How do you grip a surface where charge and grease sit side by side? Our target was a plasmid stabilization system protein from Methanomicrobiales. Its largely helical site mixed charged and amide side chains, which are costly to pull out of water, with prolines and aliphatic groups that are easier to bury.

The structures and binding changes I describe were all computed, and none was confirmed by measurement.

The target sequence: MKPFDIVIIPPAERDLARLDPPSAQRIQKALADLAHEENPYRFLKRLEGNHTPPFFSLRVGKYRAILKIHNERLIIIVIEVGPRRTVYRTF

The starting antibody Fv: VH: QVQLVQSGAEVKKPGASVKLSCKASGYTSTFSYNHWVRQAPGQSLEWLGWITIYTGRIQYSQKFQDRVTITRDTSARTSYMELSSLRSGDTAVYFCARLGFIPLSGSADYWGKGTLVTVSS VL: DIQMTQSPDSLAVSLGERATINCKSSQSLHDDDSNVDLLAWYQQKPGQPPKVLIYWGSRRASGVPDRFSASGSGTDFTLTISSLQAADVAVYYCHQSRTNSSTFGQGTKVEIK

Numbering runs sequentially along each chain. Binder residues carry VH or VL, and all others belong to the target. Each variant was built on and compared with the reference, the best design up to that point.

We began with VH Tyr33→Gly / VL Ser97→Leu. The tyrosine had rested on Pro21 and hydrogen-bonded to the Leu19 backbone, while the serine bonded to Gln25. Here's what the pair did: it lowered predicted affinity. No reliable pose emerged, so blaming those lost contacts remained a guess.

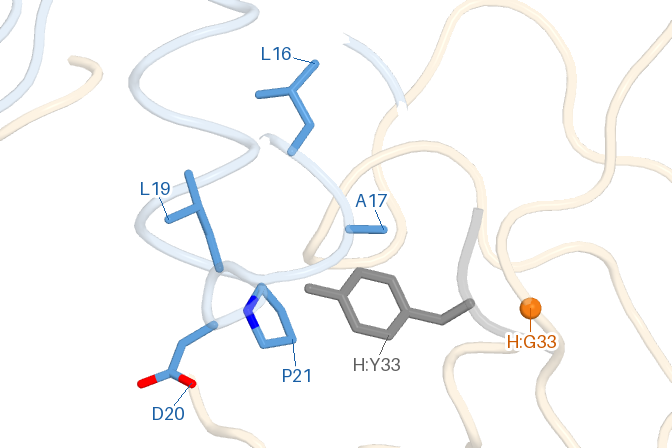
VH Tyr33→Gly overlaid on the earlier pose near Leu19 and Pro21, with the old side chain gray, the new orange and the target blue. The close-ups each come from a single predicted structure, whose polar contacts are dashed; a bond that most other predictions lack is treated as absent in the text.

Next came VH Tyr33→Phe / VL Leu38→Ile, removing that tyrosine's hydroxyl and reshaping a leucine that lay against Pro22 and Gln25. The computed direction for binding was downward. The complex was too uncertain to show why.

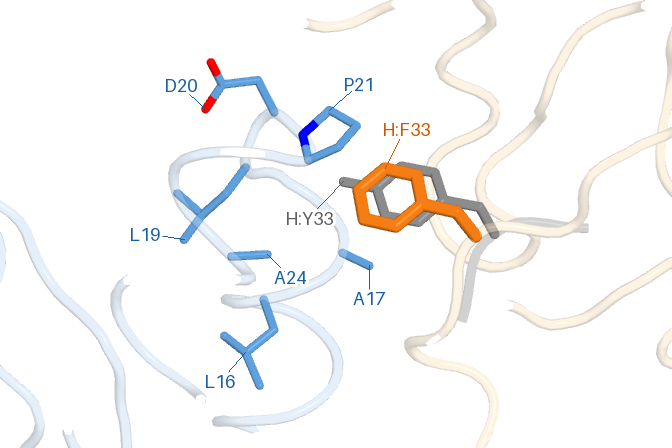
VH Tyr33→Phe beside target Leu19 and Pro21.

VL Leu38→Phe / VL Ser102→Phe replaced the same leucine and a serine without a steady partner. This variant was predicted to bind far better and became the reference. VL Phe38 kept Pro22 and Gln25, and VL Phe102 reached Pro21. Aromatic faces pack well against proline rings, so either edit could have helped.

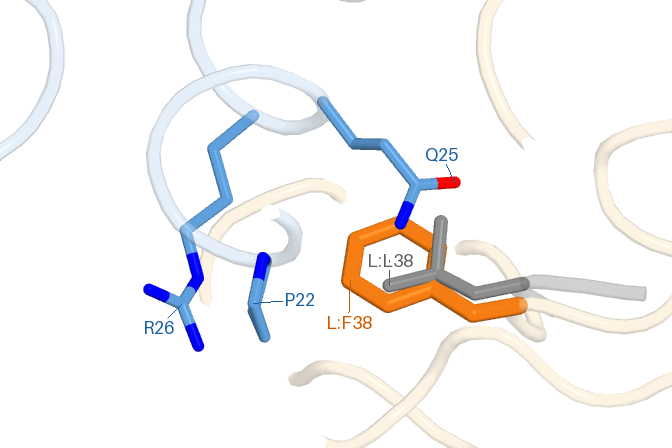
VL Leu38→Phe with target Pro22, Gln25 and Arg26.

In VH Leu104→Thr / VL Ser34→Asp, the leucine had nestled among Ile6, Ile8, Gln28 and Leu31, and the serine against Arg26 and Lys29. The edits compromised modelled affinity. The aspartate made a salt bridge to Arg26, but the threonine only grazed Asp5 and Ile6, and VH Phe101 lost packing too. The new charge pair probably could not repay the lost hydrophobic burial.

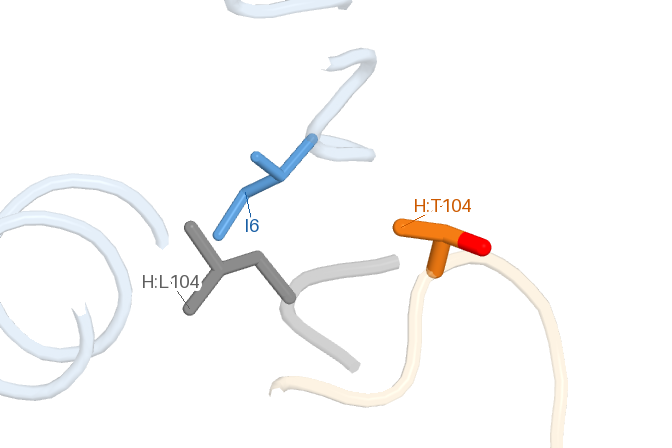
VH Leu104→Thr near target Ile6, with the old binder overlaid on the new pose.

VH Thr52→Val / VL Val36→Met changed residues touching Ala17 and Lys29, respectively. Predicted binding afterward was stronger, and both edits were carried forward. The new valine merely brushed Ala17, while the methionine lay across Gln25, Arg26 and Lys29. Covering their carbon stems may have helped, though several other contacts shifted as well.

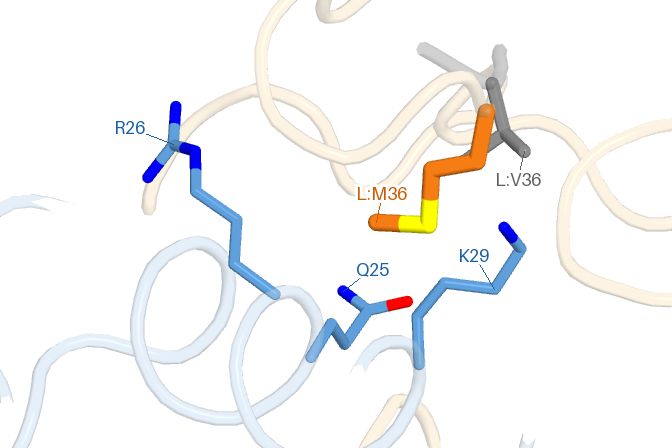
VL Val36→Met with target Gln25, Arg26 and Lys29.

VL Ser97→Glu / VL Arg98→Lys altered the serine bonded to Gln25 and an arginine near the likewise positive Arg26. The prediction was unfavorable. The glutamate still bonded to Gln25, and the lysine skimmed Pro22. Perhaps burying a carboxylate against a neutral partner cost too much.

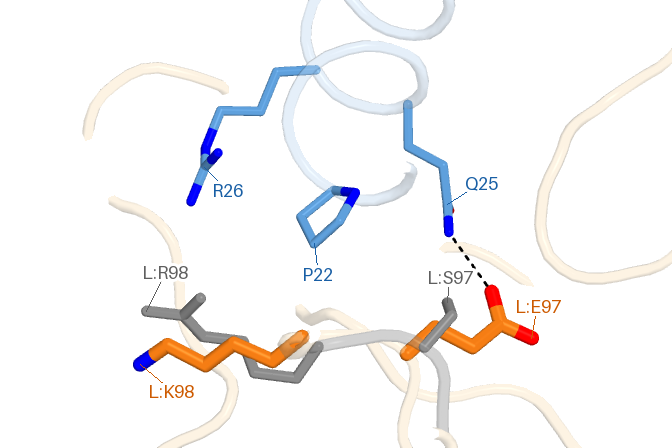
VL Ser97→Glu / VL Arg98→Lys near target Pro22, Gln25 and Arg26.

VH Phe31→Glu / VH Phe101→Leu removed two rings, the first on Glu13, Arg14 and Ala17, the second on Leu16, Ala24 and Gln28. What did that do? It left predicted affinity about unchanged. The glutamate paired with Arg14, while the leucine retained only Leu16, so a salt bridge may have offset reduced packing. The reference stayed.

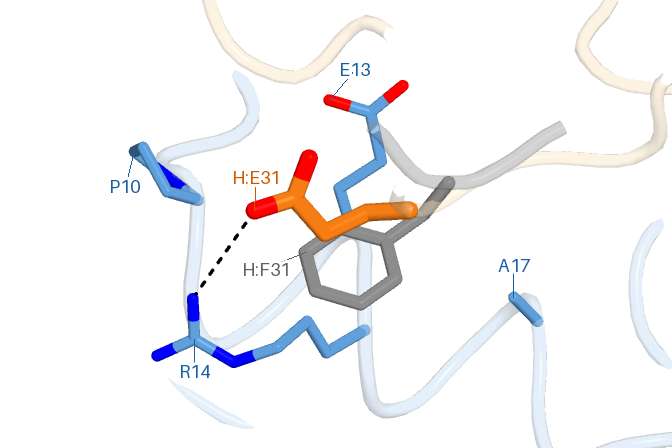
VH Phe31→Glu with target Glu13, Arg14 and Ala17.

VH Phe31→Leu / VL Ser34→Asn / VL Phe102→Ile revisited that first ring, along with a backbone hydrogen-bond partner of Lys29 and the ring on Pro21. Computed binding moved in no clear direction. The leucine held Glu13 and Arg14, the asparagine kept the bond, and the isoleucine lost Pro21, suggesting that VL Phe102 was dispensable here.

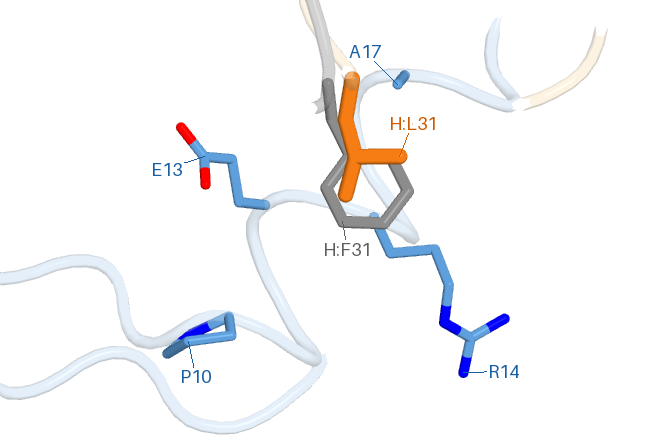
VH Phe31→Leu beside target Glu13 and Arg14.

Then came VH Ile102→Ser / VL Phe38→Ile / VL Thr99→Trp. The isoleucine's backbone had bonded to Gln28, the phenylalanine had covered Pro22, Gln25 and Arg26, and the threonine had grazed Pro22. This variant was dropped, with far worse predicted binding. Without a dependable pose, lost aromatic packing and crowding by tryptophan were only possibilities.

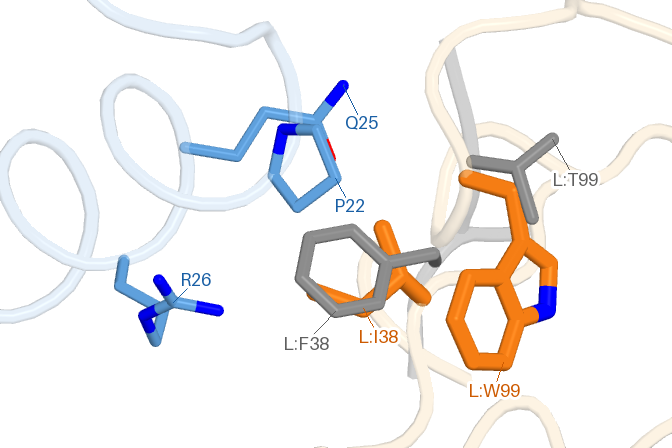
VL Phe38→Ile / VL Thr99→Trp near target Pro22, Gln25 and Arg26.

VH Phe31→Glu / VH Tyr33→Arg / VL Asp31→Tyr replaced the rings on Arg14 and Pro21 and an aspartate salt-bridged to Arg26. The edits severely compromised expected affinity, and the binder could not be placed reliably. Since the glutamate had been tolerated earlier, suspicion fell on the other two.

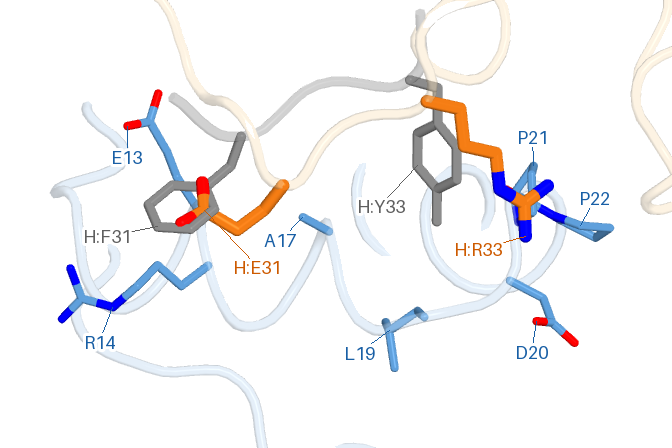
VH Tyr33→Arg / VH Phe31→Glu overlaid on the earlier pose near target Arg14, Leu19 and Pro21.

VH Leu104→Phe / VL Ser97→His / VL Thr99→Gly changed the residues meeting the Ile6 patch, Gln25 and Pro22, respectively. Modelled binding was weaker. The phenylalanine added Ala32 and the glycine brushed Pro21 and Pro22, but the histidine touched Gln25 without hydrogen bonding. That loss, plus contacts lost elsewhere at Asp20 and Pro21, may have outweighed the extra packing.

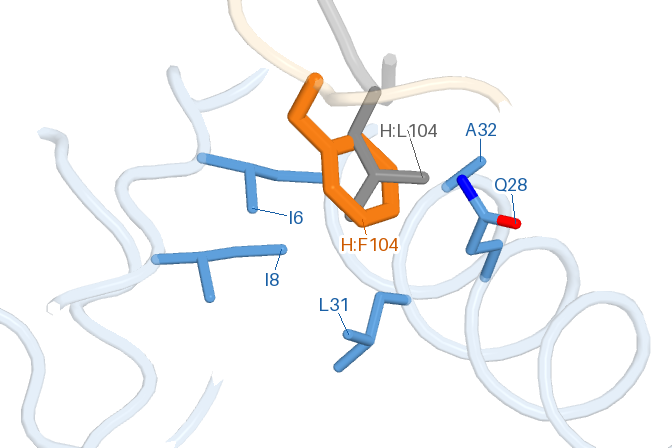
VH Leu104→Phe among target Ile6, Ile8, Leu31 and Ala32.

VH Ile102→Pro / VH Leu104→Ile addressed the backbone partner of Gln28 and the same leucine. The prediction showed essentially no effect. The proline only grazed Gln28, but the new isoleucine preserved the leucine's contacts, presumably because their size and greasiness matched.

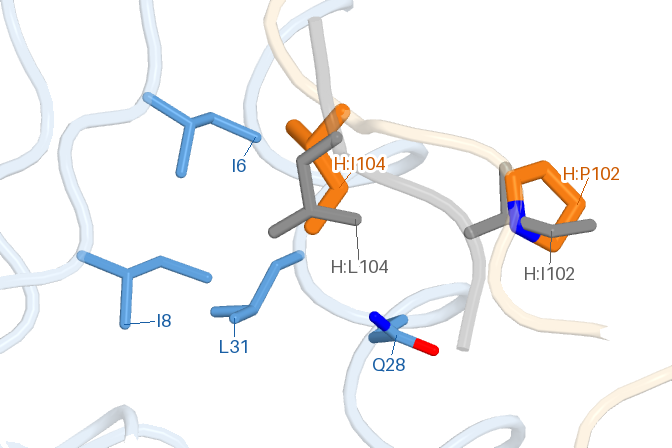
VH Leu104→Ile / VH Ile102→Pro with target Ile6, Ile8, Gln28 and Leu31.

VH Phe31→Tyr / VL Met36→Ala added a hydroxyl to the ring on Arg14 and shortened the side chain spanning Gln25, Arg26 and Lys29. Here's what happened: computed affinity held roughly steady. The tyrosine hydrogen-bonded to Arg14, and the alanine kept only Lys29. Either the effects cancelled or methionine's reach mattered little.

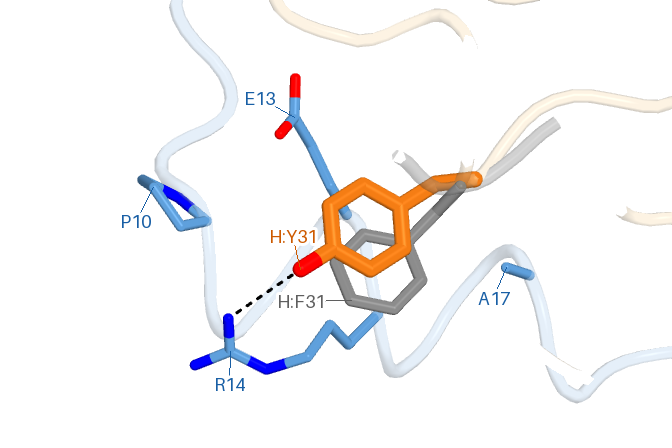
VH Phe31→Tyr beside target Glu13, Arg14 and Ala17.

VH Tyr33→Lys / VL Trp56→Tyr exchanged the tyrosine on Pro21 and an indole lying over Gln28, Lys29 and Ala32. Predicted binding went sharply downward. No trustworthy pose resulted, though losing aromatic surface in two places was a plausible cause.

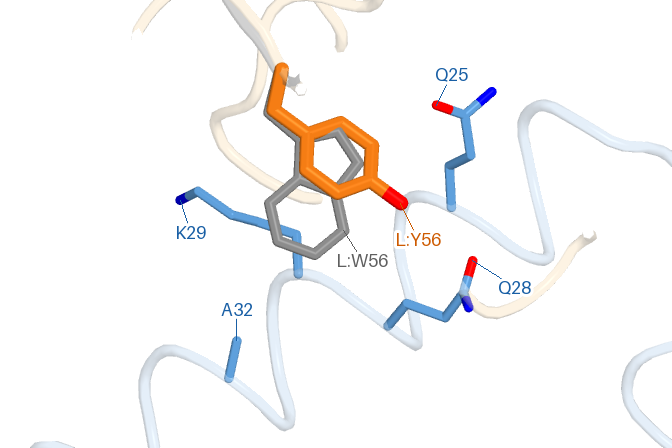
VL Trp56→Tyr overlaid on the earlier pose near target Gln28, Lys29 and Ala32.

In VH Thr30→Leu / VH Tyr33→Phe / VL Ser101→Thr, only the tyrosine had steady partners, Leu19 and Pro21. This variant was a keeper, predicted to bind better, and became the reference. The phenylalanine retained Pro21 without the Leu19 bond, and the other two still made no lasting contact. The hydroxyl thus seemed unnecessary, but the contacts did not explain the gain.

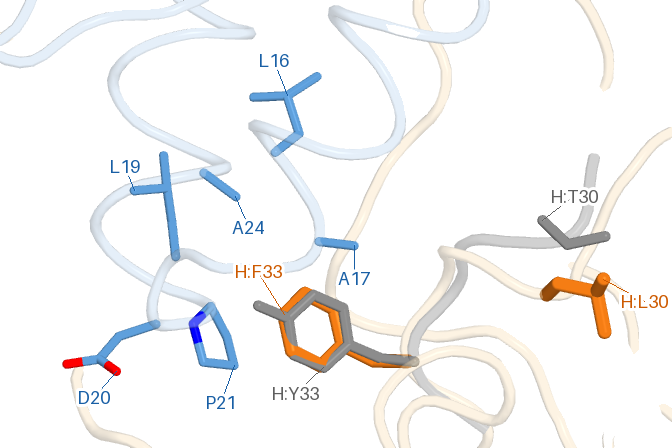
VH Tyr33→Phe / VH Thr30→Leu with target Leu19 and Pro21.

With VH Pro103→Gln / VL Phe38→Leu / VL Arg59→Asp, the proline had lacked a stable contact, the ring had covered Pro22, Gln25 and Arg26, and the arginine had paired with Asp33 near Lys29. The edits greatly reduced predicted affinity. The glutamine found no partner, the leucine lost Arg26, and the aspartate bridged to Lys29, which lost its bond to VL Ser34. Both variants removing this ring fared badly, suggesting that it mattered, though neither isolated it.

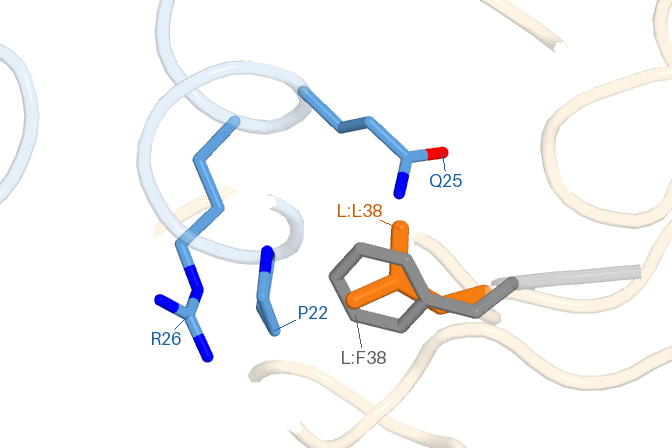
VL Phe38→Leu with target Pro22, Gln25 and Arg26.

VH Ser32→Tyr / VH Ser105→Thr / VH Ala108→Leu enlarged three residues with no consistent hold on the target. Computed binding was stronger, making this the reference. Only the threonine reached the target, brushing Gln28. Elsewhere, VH Ser29 bonded to Glu13, VH Phe31 met Pro10, and VH Arg57 bonded to the Arg18 backbone, so the edits may have worked by repositioning the loops.

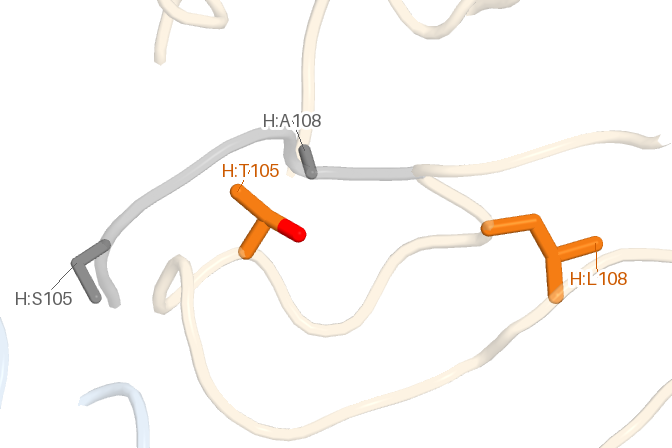
VH Ser105→Thr / VH Ala108→Leu, with the old binder overlaid on the new pose and no target residue near enough to draw.

VH Phe101→Leu / VH Leu104→Phe swapped a ring on Leu16, Ala17 and Gln28 with a leucine on Ile6, Gln28, Leu31 and Ala32. The prediction was strongly unfavorable. The new ring still packed, but the new leucine made only glancing contacts, and other VH contacts with Pro10, Leu19 and Ile8 disappeared. Moving the bulk probably unseated the loop.

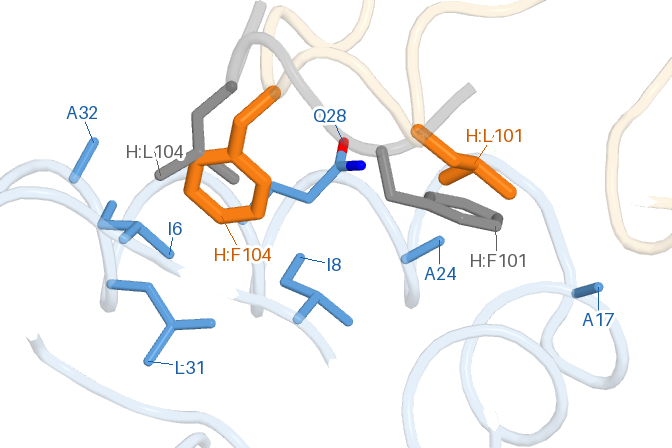
VH Leu104→Phe / VH Phe101→Leu among target Ile6, Ile8, Ala24, Gln28 and Leu31.

The best design therefore carried VH Thr30→Leu / Ser32→Tyr / Tyr33→Phe / Thr52→Val / Ser105→Thr / Ala108→Leu and VL Val36→Met / Leu38→Phe / Ser101→Thr / Ser102→Phe. It was predicted to bind far better than the start, with a confidently modelled interface.

Its sequence: VH: QVQLVQSGAEVKKPGASVKLSCKASGYTSLFYFNHWVRQAPGQSLEWLGWIVIYTGRIQYSQKFQDRVTITRDTSARTSYMELSSLRSGDTAVYFCARLGFIPLTGSLDYWGKGTLVTVSS VL: DIQMTQSPDSLAVSLGERATINCKSSQSLHDDDSNMDFLAWYQQKPGQPPKVLIYWGSRRASGVPDRFSASGSGTDFTLTISSLQAADVAVYYCHQSRTNTFTFGQGTKVEIK

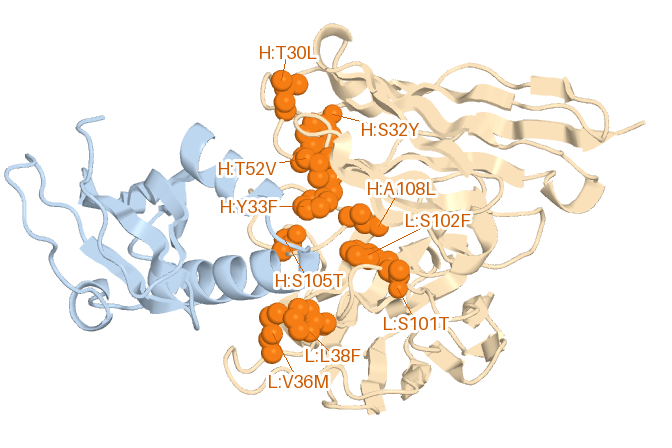
The final complex, with the target pale blue, the binder pale orange and side chains differing from the start as orange spheres.

So what did this target want? Edits always came in groups, so preferences at single positions were inferences. The predictions favored aromatic rings around Pro21 and Pro22, especially at VH 33 and VL 38, and leucine or isoleucine at VH 104 against the Ile6 patch. They favored keeping VL Ser97 as a small hydrogen-bond partner for Gln25, VL Asp31 opposite Arg26, and VL Trp56 along the helix. VH 31 and VL 36 allowed more freedom. The changes to avoid, by these predictions, were glycine or a positive charge at VH 33, an aliphatic residue at VL 38, bulk at VL 97, and either a small polar side chain or a ring at VH 104.